Researcher: A tyrosine on a strand marks this site on the target, a SAM-dependent methyltransferase from a Bacillota bacterium.

The target sequence is: MAPIGYVENSFLHPDEIPGRYKDSLSRIILRPDLEEGLYRLEEEERIIVIGYLHQARGYTLKEERRGRGNEVYGVFACRSPRRPNPVSLSVAELVRVEGSVLTVRGLDLINGTPVLDIKTVMPRENP

The starting nanobody is: QVQLQESGGGLVQAGGSLRLSCAASGNTVSLPYMGWYRQAPGKEREFVAAIYLGGITDYADSVKGRFTISRDNAKNTVYLQMNSLKPEDTAVYYCASAFGRYWGQGTQVTVSS

Modeller: All structures and binding outcomes here are computed predictions, not measurements. Mutations always refer to the nanobody, and each step builds on the running best.

Researcher: In CDR1, Pro32 rests on target Tyr6 and Gly112. In CDR3, Arg101 touches the target's own Pro32 and hydrogen-bonds to its Ser100 and Leu30 backbone. Does Pro32→Val/Arg101→Leu leave binding unchanged?

Modeller: No, predicted binding falls sharply, with no reliable pose. Leucine cannot make arginine's side-chain hydrogen bonds, and valine may reshape CDR1, so either could be responsible.

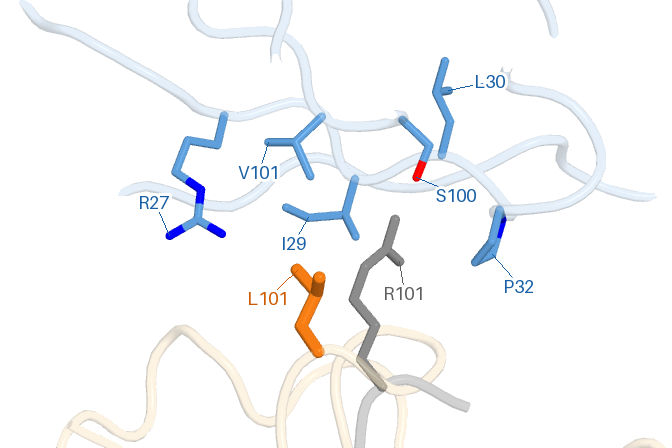
Arg101→Leu near target Leu30, Pro32 and Ser100, with the old side chain gray, the new one orange and target residues blue. Throughout, dashed lines are the polar contacts of just the one model drawn; the text follows the consensus of the predictions, so the two can differ.

Researcher: Consider Phe99→Ile/Arg101→Ile, which replaces that arginine and a CDR3 ring lying across target Gly5, Tyr6 and Ile29 through Pro32. Does it raise, lower or preserve binding?

Modeller: It lowers predicted binding greatly, leaving the placement uncertain. A smaller, branched side chain may not span the ring's patch, and arginine's polar group goes too.

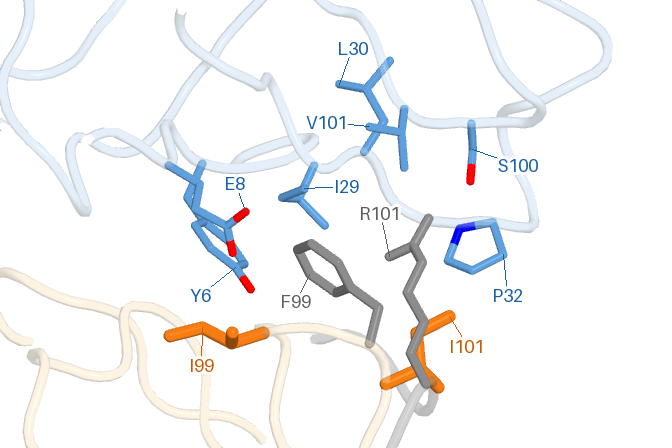
Phe99→Ile/Arg101→Ile laid onto the earlier pose, near target Tyr6, Ile29 and Pro32.

Researcher: CDR1's Tyr33, like its neighbour Pro32, leans on target Tyr6. What verdict would you give Pro32→Glu/Tyr33→Phe?

Modeller: Very unfavourable; modelled binding goes down and no dependable complex emerges. Phenylalanine keeps the ring, so I suspect the charged glutamate more, though neither mutation is isolated.

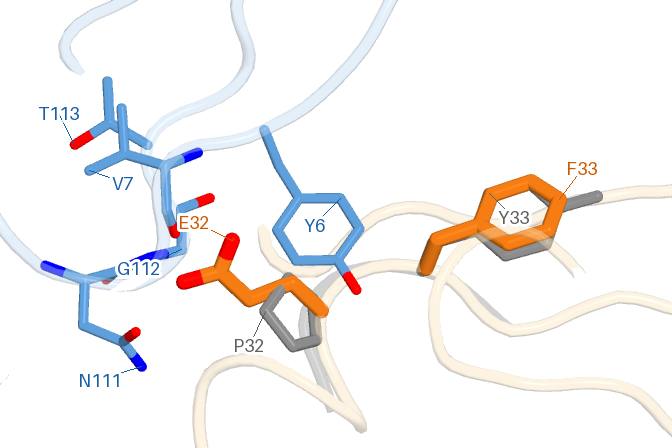
Pro32→Glu/Tyr33→Phe overlaid on the earlier pose, beside target Tyr6 and Gly112.

Researcher: In CDR2, Tyr52 sits against target Pro3 and hydrogen-bonds to its backbone, while Leu53 meets target His54 and Gly112. Is Tyr52→Arg/Leu53→Asp likely to reinforce the interaction?

Modeller: No, it is predicted to undermine it severely, with no clear docking. Burying two new charges in place of uncharged contacts may cost too much in lost hydration.

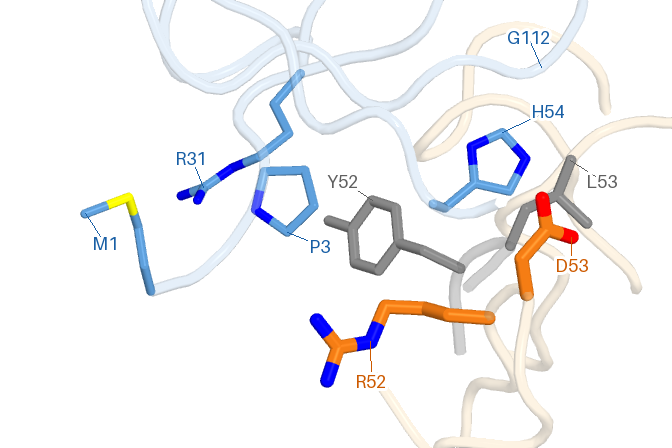
Tyr52→Arg/Leu53→Asp with target Pro3, His54 and Gly112.

Researcher: CDR3's Ala98 only grazes target Tyr6, next to the broad contact of our Phe99. How does Ala98→Trp/Phe99→Glu stack up against the running best?

Modeller: Far behind in predicted binding, and without a trustworthy pose. Tryptophan may crowd the loop, while glutamate brings charge to a largely nonpolar patch.

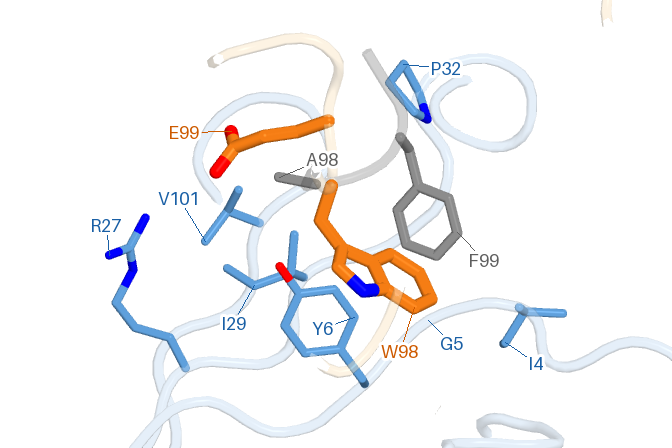
Ala98→Trp/Phe99→Glu placed on the earlier pose, near target Gly5, Tyr6 and Ile29.

Researcher: In CDR2, Gly54 brushes target Tyr52 and His54, and Asp58 just reaches target Ala2. Can I order Gly54→Leu/Asp58→Tyr without worrying about losing binding?

Modeller: No, binding is expected to drop steeply, and the geometry is unresolved. Light contact need not mean spare room, and the turn may depend on glycine's flexibility.

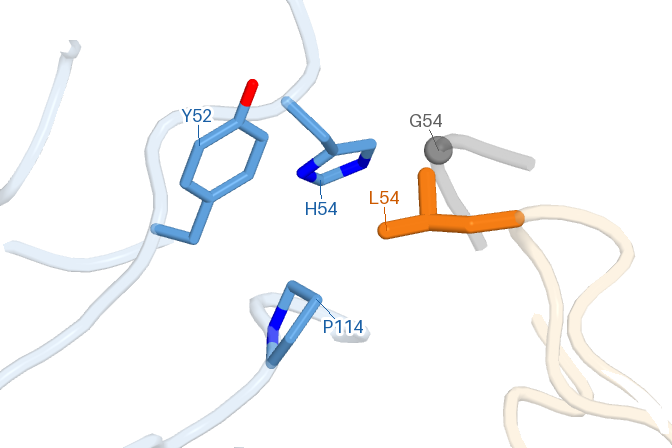
Gly54→Leu beside target Tyr52, His54 and Pro114.

Researcher: Back to our Tyr52, on target Pro3, and our Leu53, on target His54 and Gly112. Does Tyr52→Phe/Leu53→Asn leave binding unchanged?

Modeller: No, predicted binding goes up, and both mutations enter the running best. Phe52 loses the hydrogen bond but stays against target Pro3. Asn53 contacts target His54 and Pro114 and hydrogen-bonds to the Gly112 backbone, which plausibly makes up for the missing hydroxyl.

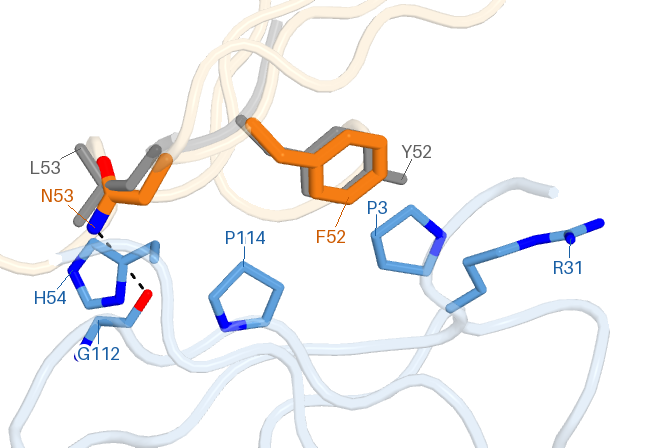
Tyr52→Phe/Leu53→Asn with target Pro3, His54, Gly112 and Pro114.

Researcher: Consider Gly54→Ser/Phe99→Ile. The glycine skims target Tyr52 and His54, and the ring covers the patch around target Ile29. Does binding rise, fall or hold?

Modeller: It falls a long way in the prediction, with no settled pose. Losing the ring is a plausible cause, although serine could also disturb the CDR2 turn.

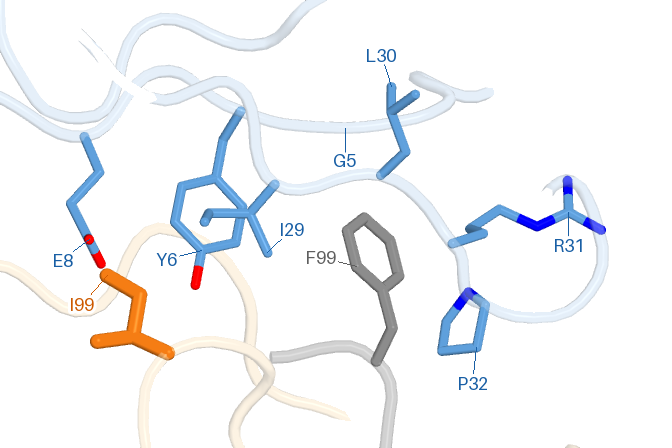
Phe99→Ile superimposed on the earlier pose, against target Gly5, Tyr6 and Ile29 through Pro32.

Researcher: Our Ala98 lightly touches target Tyr6, and our Arg101 bonds to target Leu30 and Ser100. What is your verdict on Ala98→Val/Arg101→Asn?

Modeller: Strongly unfavourable for computed binding, and the nanobody cannot be placed reliably. Asparagine lacks arginine's reach and charge, and branched valine might distort CDR3.

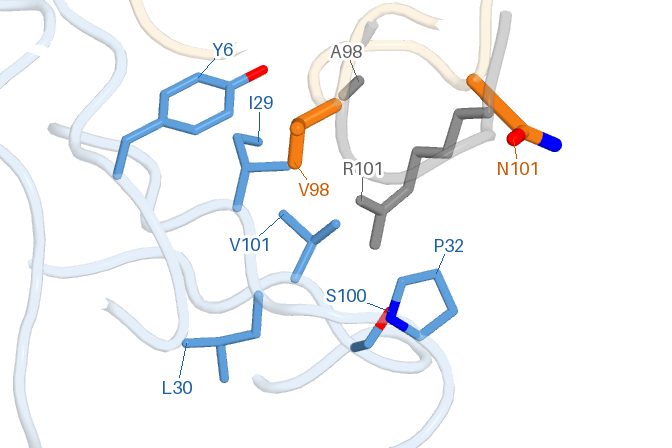
Ala98→Val/Arg101→Asn laid onto the earlier pose, near target Tyr6, Leu30 and Ser100.

Researcher: Our Asp58 now rests on target Ala2, and Phe99 still spans target Gly5, Tyr6 and Ile29 through Pro32. Is Asp58→Ala/Phe99→Pro likely to reinforce the interaction?

Modeller: No, it is predicted to weaken it, and the pose shifts. Ala58 keeps target Ala2, but Pro99 reaches only target Arg31 and Pro32, and our Arg101 loses its contacts. Nanobody Tyr37 gains a hydrogen bond to target Asp33, while our Phe47 and Phe52 meet target Arg31 and Gly5, respectively. These gains apparently do not repay CDR3's losses.

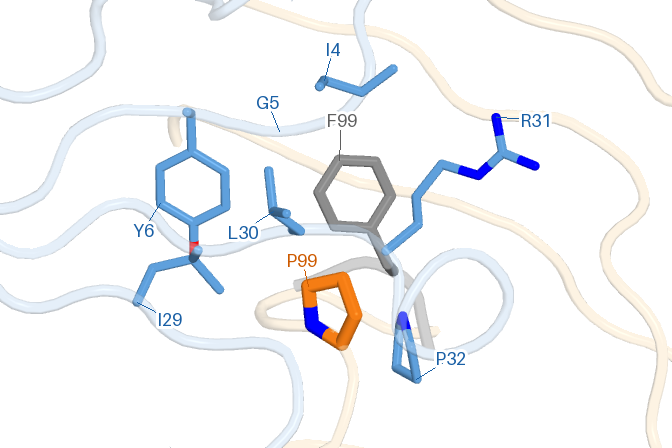
Phe99→Pro with target Tyr6, Ile29, Arg31 and Pro32.

Researcher: In CDR2, Phe52 lies on target Pro3, and Ile56 nestles among target Pro3, Tyr52 and Pro114. How does Phe52→Met/Ile56→Val compare with the running best?

Modeller: Far behind on modelled binding. Both new residues touch target Pro3, but Val56 misses target Tyr52 and Pro114, and our Arg101 slips off target Pro32. Valine seems too short to bridge its patch, though methionine may share the blame.

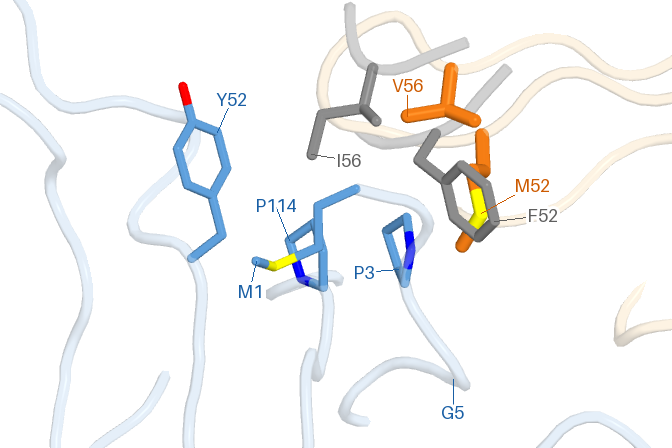
Phe52→Met/Ile56→Val with target Pro3, Tyr52 and Pro114.

Researcher: Pro32→Gly/Ile56→Phe replaces that same bridging isoleucine and our proline on target Tyr6 and Gly112. Can I order it without fear of losing binding?

Modeller: Yes, binding is predicted to improve, and this becomes the running best. Phe56 keeps target Pro3, Tyr52 and Pro114, perhaps filling the space better. Gly32 makes little contact but may let CDR1 resettle, since our Ser30 backbone now hydrogen-bonds to target Tyr6. Our Phe52 also gains target Gly5.

There are apparent costs: our Asp58 leaves target Ala2, and our Arg101 gives up target Leu30 and Pro32 and approaches the like-charged target Arg27.

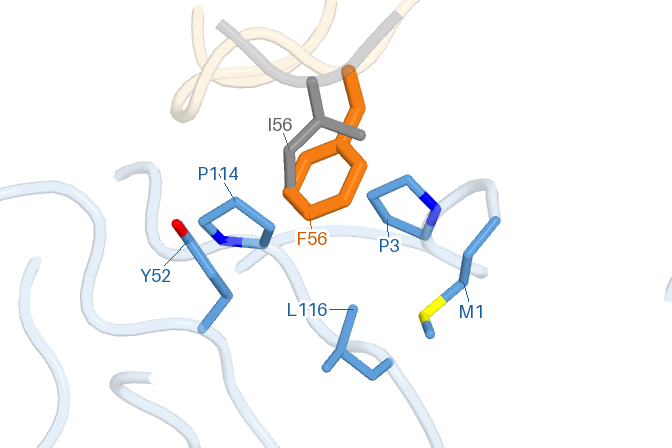
Ile56→Phe among target Pro3, Tyr52 and Pro114.

Researcher: Our Gly32 hardly meets target Tyr6 and Gly112, while Phe99 covers the target's Ile29 patch. Does Gly32→Asn/Phe99→Ile leave binding unchanged?

Modeller: No, predicted binding plunges, with no convincing pose. Isoleucine again removes the flat ring, which may be the cause; asparagine's effect cannot be separated from it.

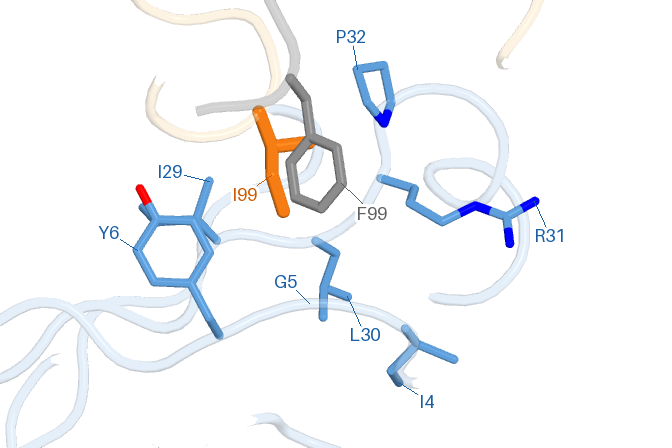
Phe99→Ile near target Gly5, Tyr6, Ile29 and Arg31.

Researcher: Consider Asn53→Gly/Phe99→Ile, changing that ring and the asparagine that touches target His54 and Pro114 and bonds to Gly112. Is binding raised, lowered or preserved?

Modeller: Greatly lowered in the prediction, with the arrangement left uncertain. Removing contact surface from CDR2 and CDR3 together probably leaves too little to hold the site.

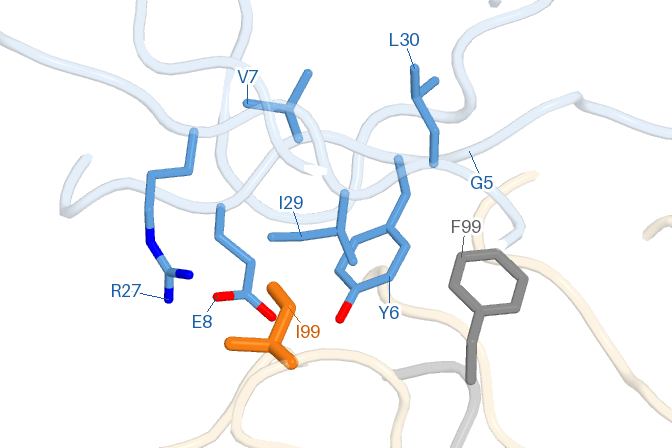
Phe99→Ile overlaid on the earlier pose, near target Tyr6, Ile29 and Leu30.

Researcher: CDR1's Ser30 bonds through its backbone to target Tyr6, and our Phe56 contacts target Pro3, Tyr52 and Pro114. What verdict does Ser30→Ala/Phe56→Met get?

Modeller: Very unfavourable; computed binding goes down. Ala30 loses the bond and only skims target Tyr6 and Glu8. Yet Met56 keeps the ring's partners and adds target Leu116, and our Asp58 regains target Ala2. The contacts alone do not explain so large a drop.

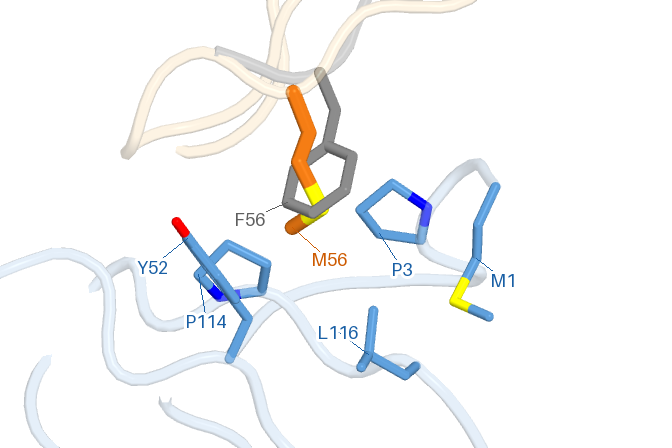
Phe56→Met with target Pro3, Tyr52, Pro114 and Leu116.

Researcher: Our Gly32 still sits at the edge of target Tyr6 and Gly112, with Phe99 across the target's Ile29 patch. Would Gly32→Ile/Phe99→Thr reinforce the interaction?

Modeller: No, it is expected to undermine it badly, and no firm pose appears. Isoleucine may crowd CDR1, and small, polar threonine is probably a poor substitute for a ring.

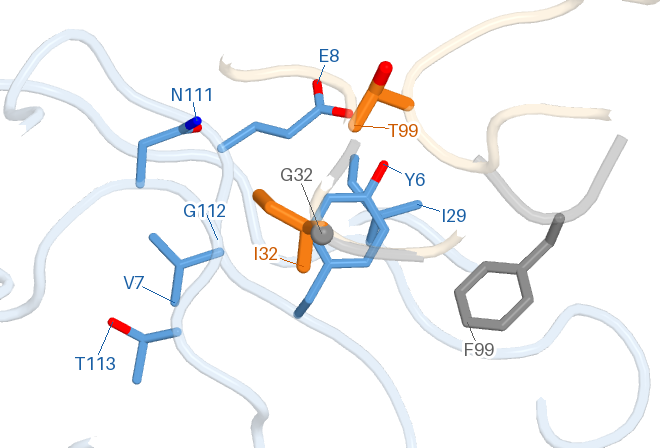
Gly32→Ile/Phe99→Thr placed on the earlier pose, near target Tyr6, Ile29 and Gly112.

Researcher: Take our Asn53, bonded to the target's Gly112 backbone, and Phe99, on that same Ile29 patch. How does Asn53→Phe/Phe99→Tyr stack up against the running best?

Modeller: Ahead in predicted binding, so both mutations carry forward. Phe53 gives up the hydrogen bond but lies against target His54, Gly112 and Pro114, and Tyr99 retains all the old ring's partners. Broader packing at 53 may outweigh the lost bond, though tyrosine could contribute too.

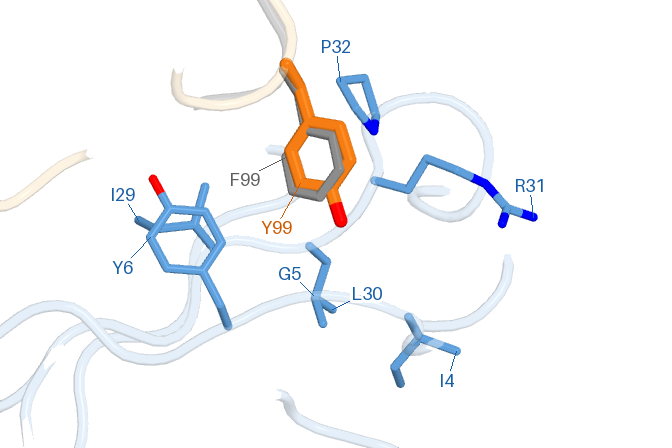
Phe99→Tyr against target Gly5, Tyr6 and Ile29 through Pro32.

Researcher: Our Phe53 and Phe56 share target Pro114, the former also touching target His54 and Gly112, the latter target Pro3 and Tyr52. Can I order Phe53→Leu/Phe56→Met without risking binding?

Modeller: No, predicted binding drops heavily. Met56 keeps its partners, but Leu53 retains only target Gly112. Although our Phe52 gains target Tyr6 and Pro114, our Val29 and Ser30 lose their backbone hydrogen bonds to target Asn111 and Tyr6, and our Arg101 loses a salt bridge to target Glu8. The CDR2 rings may therefore help seat the other loops.

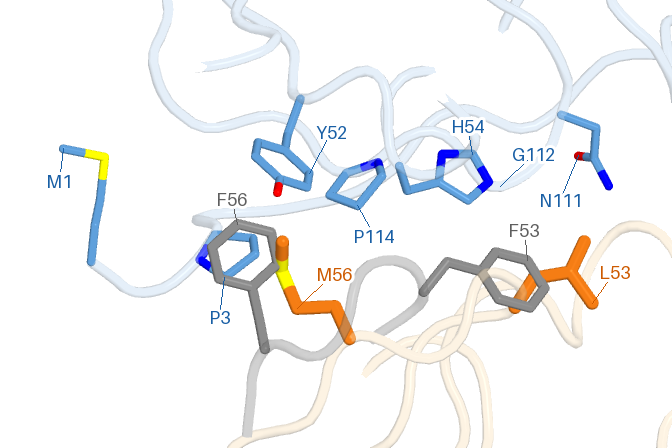
Phe53→Leu/Phe56→Met with target Pro3, Tyr52, His54, Gly112 and Pro114.

Researcher: Our Phe52 rests on target Pro3 and Gly5, and Ala98 brushes target Tyr6 and Glu8. Does Phe52→Ile/Ala98→Val leave binding unchanged?

Modeller: No, modelled binding falls sharply, without a credible pose. Side chains that branch close to the backbone may fit poorly against this strand at either position.

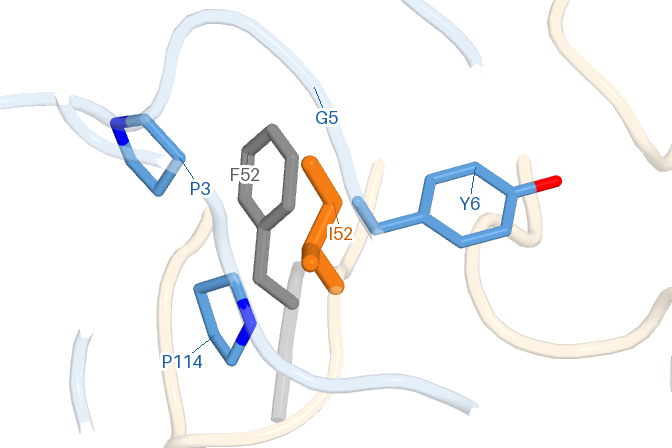
Phe52→Ile near target Pro3, Gly5 and Tyr6.

Researcher: Which design is best overall?

Modeller: The one carrying Pro32→Gly/Tyr52→Phe/Leu53→Phe/Ile56→Phe/Phe99→Tyr. Its predicted binding is far better than the starting nanobody's, and its interface is modelled with confidence.

Its sequence is: QVQLQESGGGLVQAGGSLRLSCAASGNTVSLGYMGWYRQAPGKEREFVAAIFFGGFTDYADSVKGRFTISRDNAKNTVYLQMNSLKPEDTAVYYCASAYGRYWGQGTQVTVSS

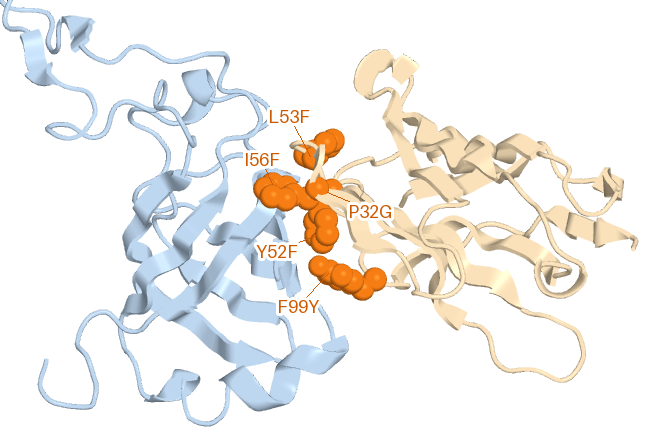
The whole final complex, with the target pale blue, the nanobody pale orange and side chains that differ from the start as orange spheres.

Researcher: What does this target want from a binder?

Modeller: The predictions favor aromatic rings on two patches. In CDR2, Phe52, Phe53 and Phe56 together cover target Pro3, Gly5, Tyr52, His54, Gly112 and Pro114. In CDR3, tyrosine or phenylalanine at 99 spans target Gly5, Tyr6 and Ile29 through Pro32.

Around them, the favored design has glycine at 32, Tyr33 against target Tyr6, and backbone hydrogen bonds from Val29 and Ser30 to target Asn111 and Tyr6. Its Arg101 pairs with target Glu8, despite target Arg27 nearby.

The predictions argue against non-aromatic residues at nanobody positions 52 and 99, charges in place of the packing residues, valine or methionine at 56, enlarging Gly54 or Ala98, and replacing Arg101. Because every step pairs two mutations, these preferences are inferred from combinations, with the ring at 99 the best supported.